A binder at this site on a DsrE/DsrF-like family protein from Euzebya faced a mixed chemical problem: covering nonpolar side chains on a helix and a neighbouring strand while accommodating the acidic and polar groups around them. The binder was a nanobody (VHH), numbered sequentially along its chain. All structures and binding outcomes described here were computed by a predictive model, and none was measured.

Target sequence: MIASAALVLNAGSANEQTITALGLVERLVERGVTVRVFAHDEAAVLSAGTHPVARAVEGLIRKGVLGGPLQWIVETDASVALGVDGRQATGVIEGDHAELWGVVRDADLVLSVGVGS

Starting nanobody: QVQLVESGGGLVQAGGSLRLSCAASGRPVSSYNMGWFRQAQGKEREFVATIESGSGRTYYTNSVKGRFTISRDDATNTVYLQMNSLKPEDTAIYYCAALDLPSGIYESSSDGKIYWGQGTQVTVSS

Structure prediction before any mutation:
């Protein structure tokens, strides 16, 4: 039984992995699973108004009101460094990197999408 | 999996300095988000500092900014926490942690796991 999920994003491209991950988030929210997204590094652009997937992110945030809570957290330093801190979609939460550790520790399911080391 | 061994703790007077070491065995420390946490008597374990895998960017809790520095030495597979201007409030057991977030889409089982060291005691006398 999954009550909560974390999605950790570090890449800013609208590639197949990102789109697949957003689809999974949508299905989890529709099933009433609490979802926390933590977007750091280049992923801070995904929820910025001009990005190809930003409208989908905004739609997911709104859907969370009806199906289950969704928190879309953007790491503040990444958002500022990329110049998108003033263009984040409505409902996006600013957070620091310490929140990543808590997001992972508290989740029943953790998904990680992006470029690795 | 990775094994983490902390060292360098001890008793120090307020205003003093200590350097904690976290020796890792197994995978390179550069492949993990590495972090330091601390737990004071009767309190929950709290975040202190982290260094990101790959990029090496660092982040600190507000109470230690400007006083503590996390660093990584890939050649010795060791993470450090340099603690300067120590205060009695810094007294705690300090833990090294490794967070494994591999690329791609993975379930949380072992791949999202946080690995902990045994801890090292830091005591700052007034």
């Amino acid at each position: 039984m999954i009550a909560s999920a974390a999605l950790v994003l570090n890449a800013g491209s609208a590639n197949e992995q990102t789109i697949t991950a957003l689809g999974l988030v949508e299905r989890l929210v529709e099933r009433g699973v609490t979802v926390r997204v933590f977007a750091h590094d280049e992923a801070a652009v995904l929820s910025a108004g001009t990005h190809p997937v930003a409208r989908a992110v905004e739609g997911l945030i709104r859907k969370g009101v009806l199906g289950g809570p969704l928190q879309w957290i953007v790491e503040t330093d990444a958002s500022v460094a990329l110049g998108v801190d003033g263009r984040q979609a409505t409902g996006v939460i600013e957070g620091d990197h310490a929140e990543l550790w808590g997001v992972v520790r508290d989740a029943d399911l953790v998904l990680s999408v992006g470029v690795g080391s | 999996q990775v094994q983490l061994v902390e060292s360098g703790g001890g008793l120090v007077q307020a205003g003093g300095s200590l350097r904690l070491s976290c020796a890792a065995s197994g995978r390179p420390v550069s492949s993990y988000n590495m972090g330091w946490f601390r737990q004071a008597q009767g309190k929950e374990r709290e975040f202190v500092a982290t260094i990101e895998s790959g990029s090496g960017r660092t982040y600190y809790t507000n109470s230690v900014k400007g006083r503590f520095t996390i660093s990584r030495d890939d050649a010795t597979n060791t993470v450090y926490l340099q603690m300067n201007s120590l205060k009695p409030e810094d007294t705690a057991i300090y833990y090294c942690a490794a967070l494994d977030l591999p690329s791609g889409i993975y379930e949380s089982s072992s791949d999202g796991k946080i690995y902990w060291g045994q801890g090292t005691q830091v005591t700052v006398s007034s």

Initially, binder F37, F47, T50, A97, L99 and I114 surrounded target W101, CDR2 met target H97 and D41, and CDR3 reached target L109, L111 and S112. Each mutant was compared with the parent sequence, the best design up to that point. All substitutions were in the binder.

## Mutant 1

For predicted binding, E107Y in CDR3 was beneficial. Both side chains packed against target L109, a nonpolar neighbour that probably suited an aromatic ring better than a carboxylate. Binder F37 gained contact with target R105 and binder Y59 with target D77 and D96, while the salt bridge from binder R57 to target D41 disappeared. E107Y was carried forward.

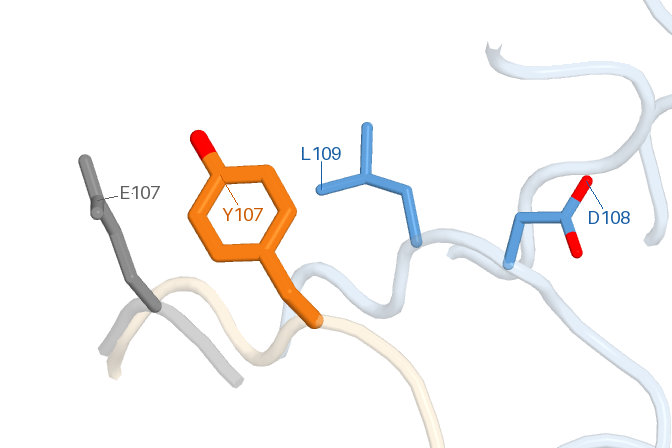
E107Y near target D108 and L109, with the old binder overlaid on the new pose (old side chain gray, new one orange, target residues blue). Here and below, any dashes link polar atoms that lie close in one sampled model; a bond that most other predictions lack is treated as absent in the text.

## Mutant 2

With L99F and G104E in CDR3, modelled binding moved downward. Binder F99 covered target L100, W101 and V104 as leucine had, but binder E104 lost glycine's backbone hydrogen bond to target S112. That loss may have mattered, although the two substitutions could not be separated.

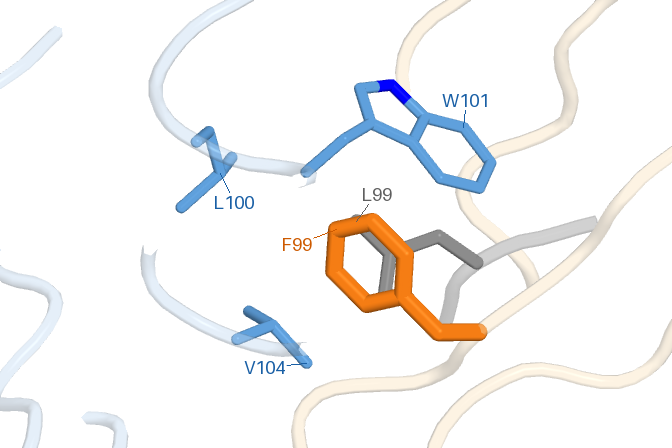
L99F beside target L100, W101 and V104.

## Mutant 3

Introducing Y59F in CDR2 with A97M, S103A and I105G in CDR3 gave a steep decline in predicted binding. The model could not place this mutant reliably, so its contacts were unknown. Y59F removed the hydroxyl suited to bonding with target E75 and D77, and A97M added bulk beside target W101, but neither could be singled out.

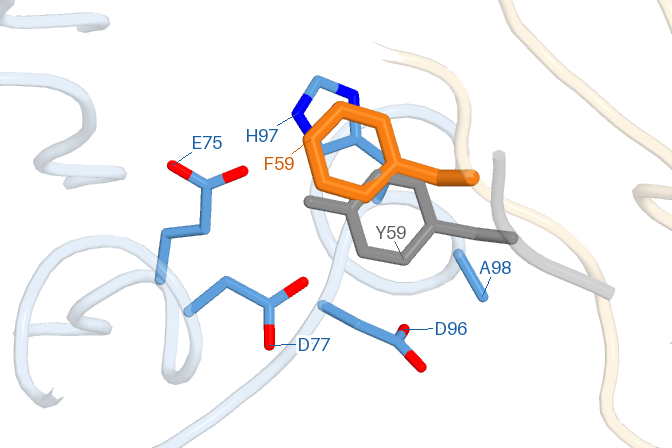
Y59F near target E75, D77, D96 and H97.

## Mutant 4

Per the model, R57G in CDR2 with A97P, A98T and L99F in CDR3 probably lowered affinity greatly. Again, no dependable complex emerged. In the parent sequence, binder R57 paired with target E75, and binder A97 and L99 lay against target W101. Three consecutive substitutions, including a proline, may have distorted the base of CDR3.

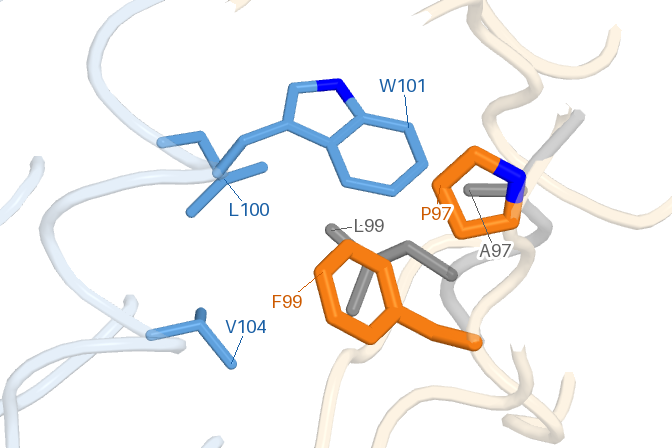
L99F and A97P, overlaid on the earlier design's pose, with target L100, W101 and V104.

## Mutant 5

G35N in CDR1 was very harmful to predicted binding. Glycine had only grazed target W101, whereas asparagine pressed against it. The pose shifted, and binder T50 lost both its packing and its hydrogen bond to that tryptophan. The lack of a side chain at binder position 35 had probably left room for the indole ring.

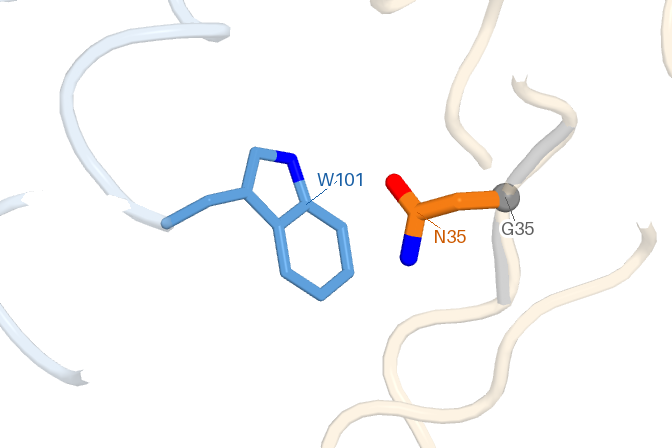
G35N beside target W101, with the old binder overlaid on the new pose.

## Mutant 6

After G104L in CDR3, computed binding fell relative to the parent sequence. Leucine made no persistent target contact, the backbone hydrogen bond to target S112 was lost, and binder S103 released the backbone of target G114. Glycine's flexibility probably made it easier for this loop to lie along the strand.

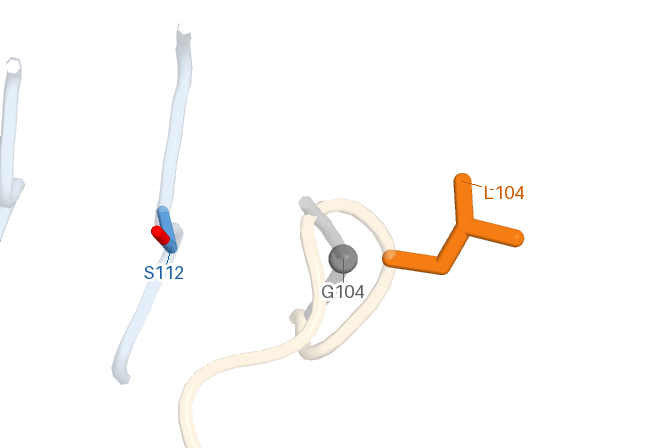
G104L near target S112.

## Mutant 7

Combining M34F in CDR1 with Y106G in CDR3 produced a decline in predicted binding. Binder position 34 stayed only marginally in contact with target W101. Binder G106 lost tyrosine's packing and backbone hydrogen bond with target V110, although binder S108 took up such a bond. Reduced nonpolar coverage of the strand was a plausible cause, but M34F could also have contributed.

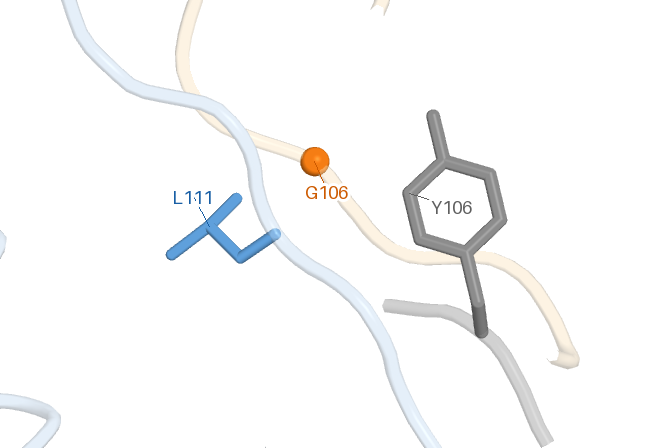
Y106G near target L111, with the old binder overlaid on the new pose.

## Mutant 8

According to the model, N33E in CDR1 with P102A in CDR3 probably boosted affinity. Asparagine had scarcely reached the target helix, whereas the longer glutamate packed against target H97 and W101 and hydrogen-bonded to both, as suits a carboxylate facing ring NH groups. Binder E52 also gained a bond to target H97. Binder position 102 still only brushed target S112, so the contacts pointed to N33E without isolating it. Both substitutions were carried forward.

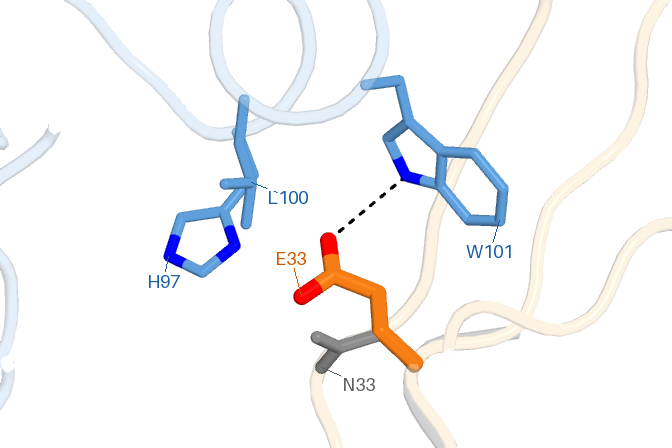
N33E beside target H97, L100 and W101.

## Mutant 9

For modelled binding, E52A and Y59I in CDR2 with G104L and Y106W in CDR3 were severely harmful. Binder A52 and I59 could not make their predecessors' hydrogen bonds to target H97, E75 and D77. Binder L104 kept the backbone bond to target S112 this time, and binder W106 left target V110 for L24, L109 and L111. The added nonpolar contact apparently did not offset the polar losses.

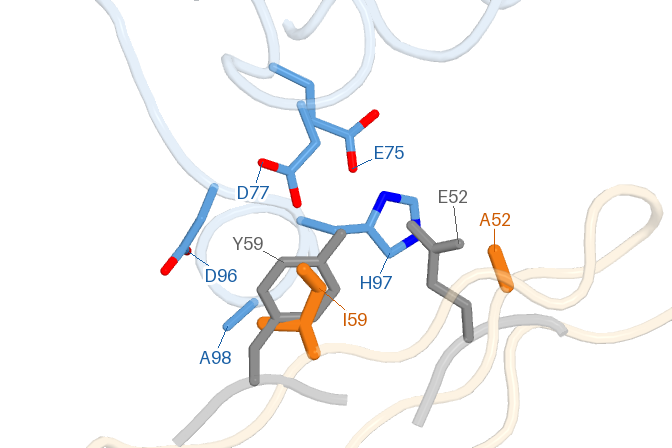
Y59I and E52A near target E75, D77, D96 and H97.

## Mutant 10

L99S, A102P, S103P and K113Q, all in CDR3, moved predicted binding downward. Binder S99 retained target W101 but no longer covered L100 or V104, and binder Q113 largely withdrew from target V104 and V110. Binder P103 exchanged a hydrogen bond to target G114 for packing on V115 and G116, while position 102 remained peripheral. Thinner coverage of the helix was one possible explanation.

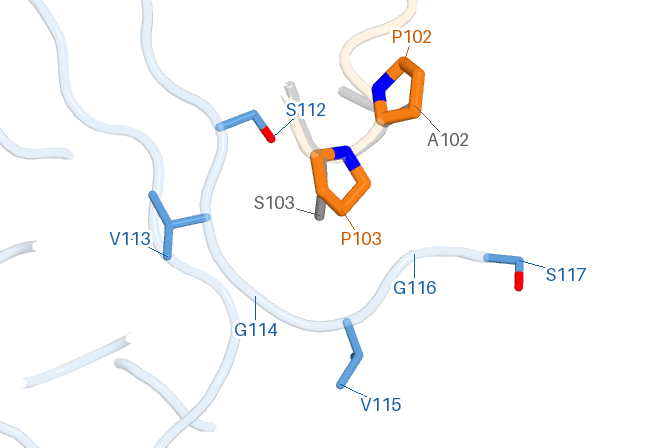
S103P and A102P along target S112 to S117.

## Mutant 11

Introducing E33L (CDR1), R57N (CDR2), A102Q and Y107N (CDR3) brought a large decline in computed binding. Binder L33 packed against target L100 and W101 but could not hydrogen-bond to the rings of target H97 and W101. Binder N57 lost the salt bridges to target E75 and D77, binder N107 left target L109, and binder Q102 made little contact. No one loss could be assigned the effect.

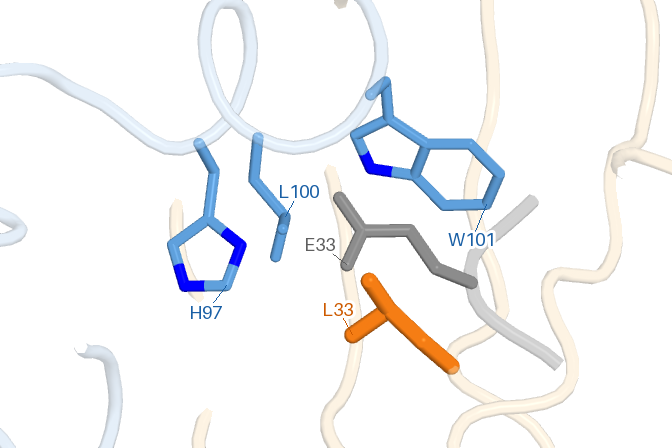
E33L beside target H97, L100 and W101.

## Mutant 12

Per the model, Y106L in CDR3 probably did not alter affinity appreciably. Leucine gave up the packing and backbone bond at target V110 and settled against target L109 and L111, so one nonpolar contact seemed to replace another. Binder E33 also lost its hydrogen bond to target W101, suggesting that this bond was not essential. The parent sequence was retained.

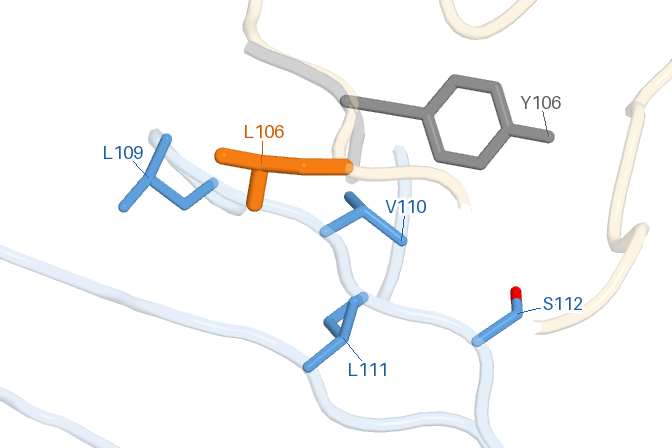
Y106L beside target L109 to S112.

## Mutant 13

R57E in CDR2 was essentially inconsequential for predicted binding. It replaced salt bridges to target E75 and D77 with a like charge near D77, so the contacts did not explain the result. Solvent may have screened these charges. The substitution was not adopted.

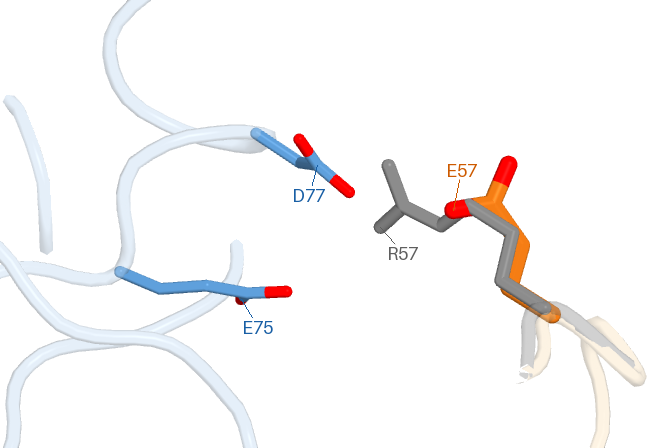
R57E near target E75 and D77.

## Mutant 14

After E33D (CDR1), E52D and R57K (CDR2) and L99Y (CDR3), modelled binding dropped sharply. Both aspartates lost the glutamates' hydrogen bonds to target H97, and binder D33 also lost its hold on target W101. Binder K57 made no lasting contact, and binder Y99 no longer covered target L100. With every charge conserved, side-chain reach appeared to matter, though the substitutions were not tested separately.

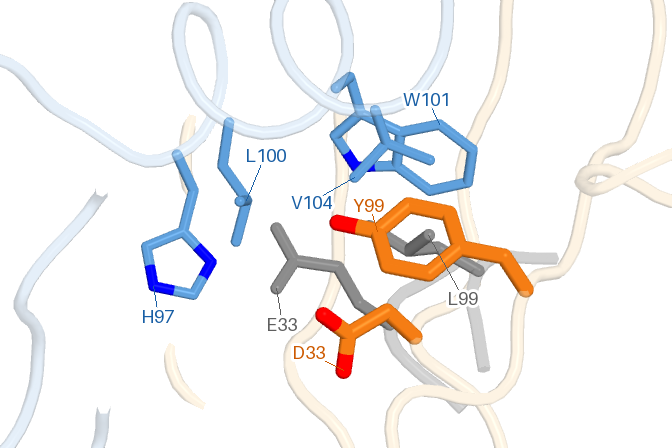
L99Y and E33D near target H97, L100, W101 and V104.

## Mutant 15

E33W in CDR1 with L99Y, Y106L and Y107K in CDR3 gave a decline in predicted binding. Binder W33 packed against target H40, H97, L100 and W101 without glutamate's hydrogen bonds, and binder Y99 again missed target L100. The pose shifted: binder E52 left target H97, while binder L106 and K107 traded the earlier packing on the strand for backbone bonds to target S112. The bulky tryptophan may have displaced CDR2.

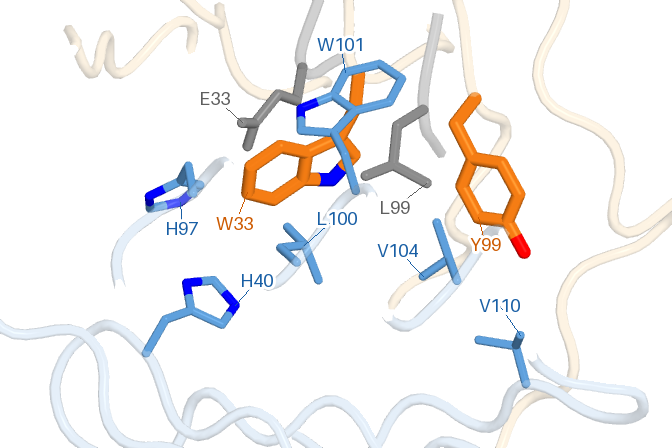
E33W and L99Y near target H40, H97, L100, W101 and V104.

## Mutant 16

The model indicated that S103Y, I105Y, S109I and D111N in CDR3 probably boosted affinity. Serine at binder position 103 had bonded only to the backbone of target G114. Tyrosine instead packed against target N10 and S112 to V115, and hydrogen-bonded to target H40 and the V8 backbone. Binder I109 covered target T20, L111 and V113, where serine had made little contact anywhere. Binder Y105 gave up packing on target L111 and, like binder N111, hardly met the target.

The pose shifted and the strand pairing changed register, with binder S110 and G112 replacing G104 and Y106 as backbone partners of target S112 and V110. The added burial at binder positions 103 and 109 offered a likely, though not isolated, explanation. All four substitutions were carried forward.

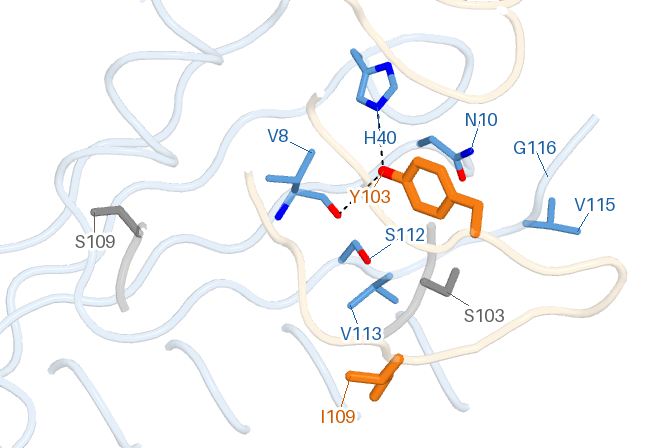
S103Y and S109I with target V8, N10, H40, S112, V113 and V115.

## Mutant 17

With S110Y in CDR3, the effect on predicted binding was negligible. Both residues bonded to target S112 through backbone atoms, and the ring added no packing, which probably explained the tolerance. The parent sequence kept its serine.

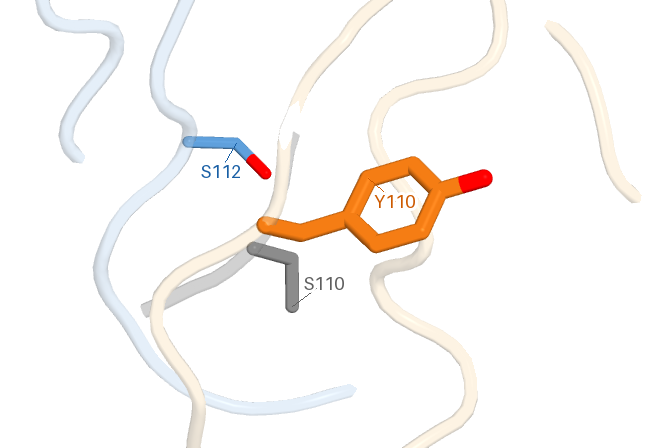
S110Y beside target S112.

## Mutant 18

After E33K (CDR1), Y59H (CDR2), Y107L and S110L (CDR3), computed binding moved far downward. Binder K33 kept a hydrogen bond to target H97 but not W101, and binder H59 lost the bonds to target E75 and D77. Binder Y107 had been resting against target A11, N15, Q17 and G114, whereas leucine reached only V113. Binder L110 moved its backbone bond from target S112 to V110. Disruption at both helix and strand probably contributed.

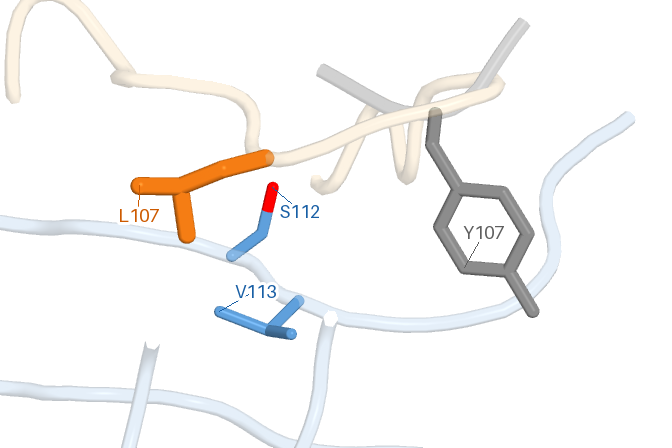
Y107L near target S112 and V113, with the old binder overlaid on the new pose.

## The resulting design

Mutant 16 was the best design overall, carrying N33E, P102A, S103Y, I105Y, E107Y, S109I and D111N. Its interface was modelled with confidence, and its predicted binding was far better than that of the starting nanobody.

Final nanobody: QVQLVESGGGLVQAGGSLRLSCAASGRPVSSYEMGWFRQAQGKEREFVATIESGSGRTYYTNSVKGRFTISRDDATNTVYLQMNSLKPEDTAIYYCAALDLAYGYYYSISNGKIYWGQGTQVTVSS

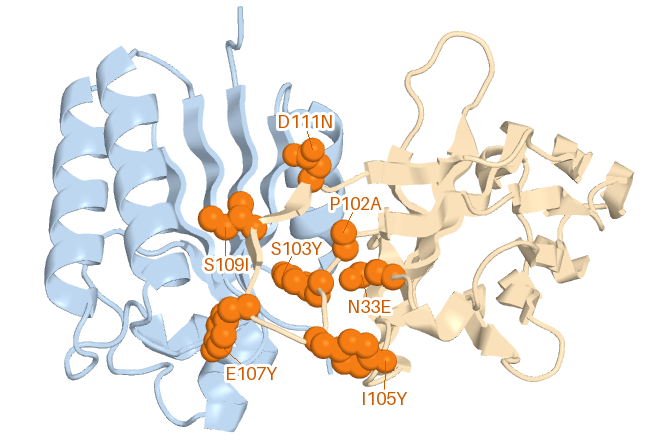
The final complex, with the target pale blue, the binder pale orange and side chains differing from the start as orange spheres.

## What the predictions favored

At the helix, the predictions favored enclosing target W101 with binder F37, F47, T50, A97, L99 and I114, leaving glycine at binder position 35 to provide room. They favored glutamates at binder positions 33 and 52, long enough to bond to target H97, and tyrosine at 59, with a hydroxyl for target E75 and D77. Along the strand, they favored CDR3 backbone pairing with target V110, S112, G114 and G116, supported by tyrosines at binder positions 103 and 107, a nonpolar side chain such as isoleucine at 109, and glycine at 104. Binder position 57 tolerated charge reversal, and 110 tolerated an aromatic ring.

The clearest changes to avoid were asparagine at binder position 35 and, in the earlier register, leucine at 104. Replacing binder L99, shortening the two glutamates or removing the Y59 hydroxyl also accompanied weaker predicted binding, though only in mutants with several substitutions.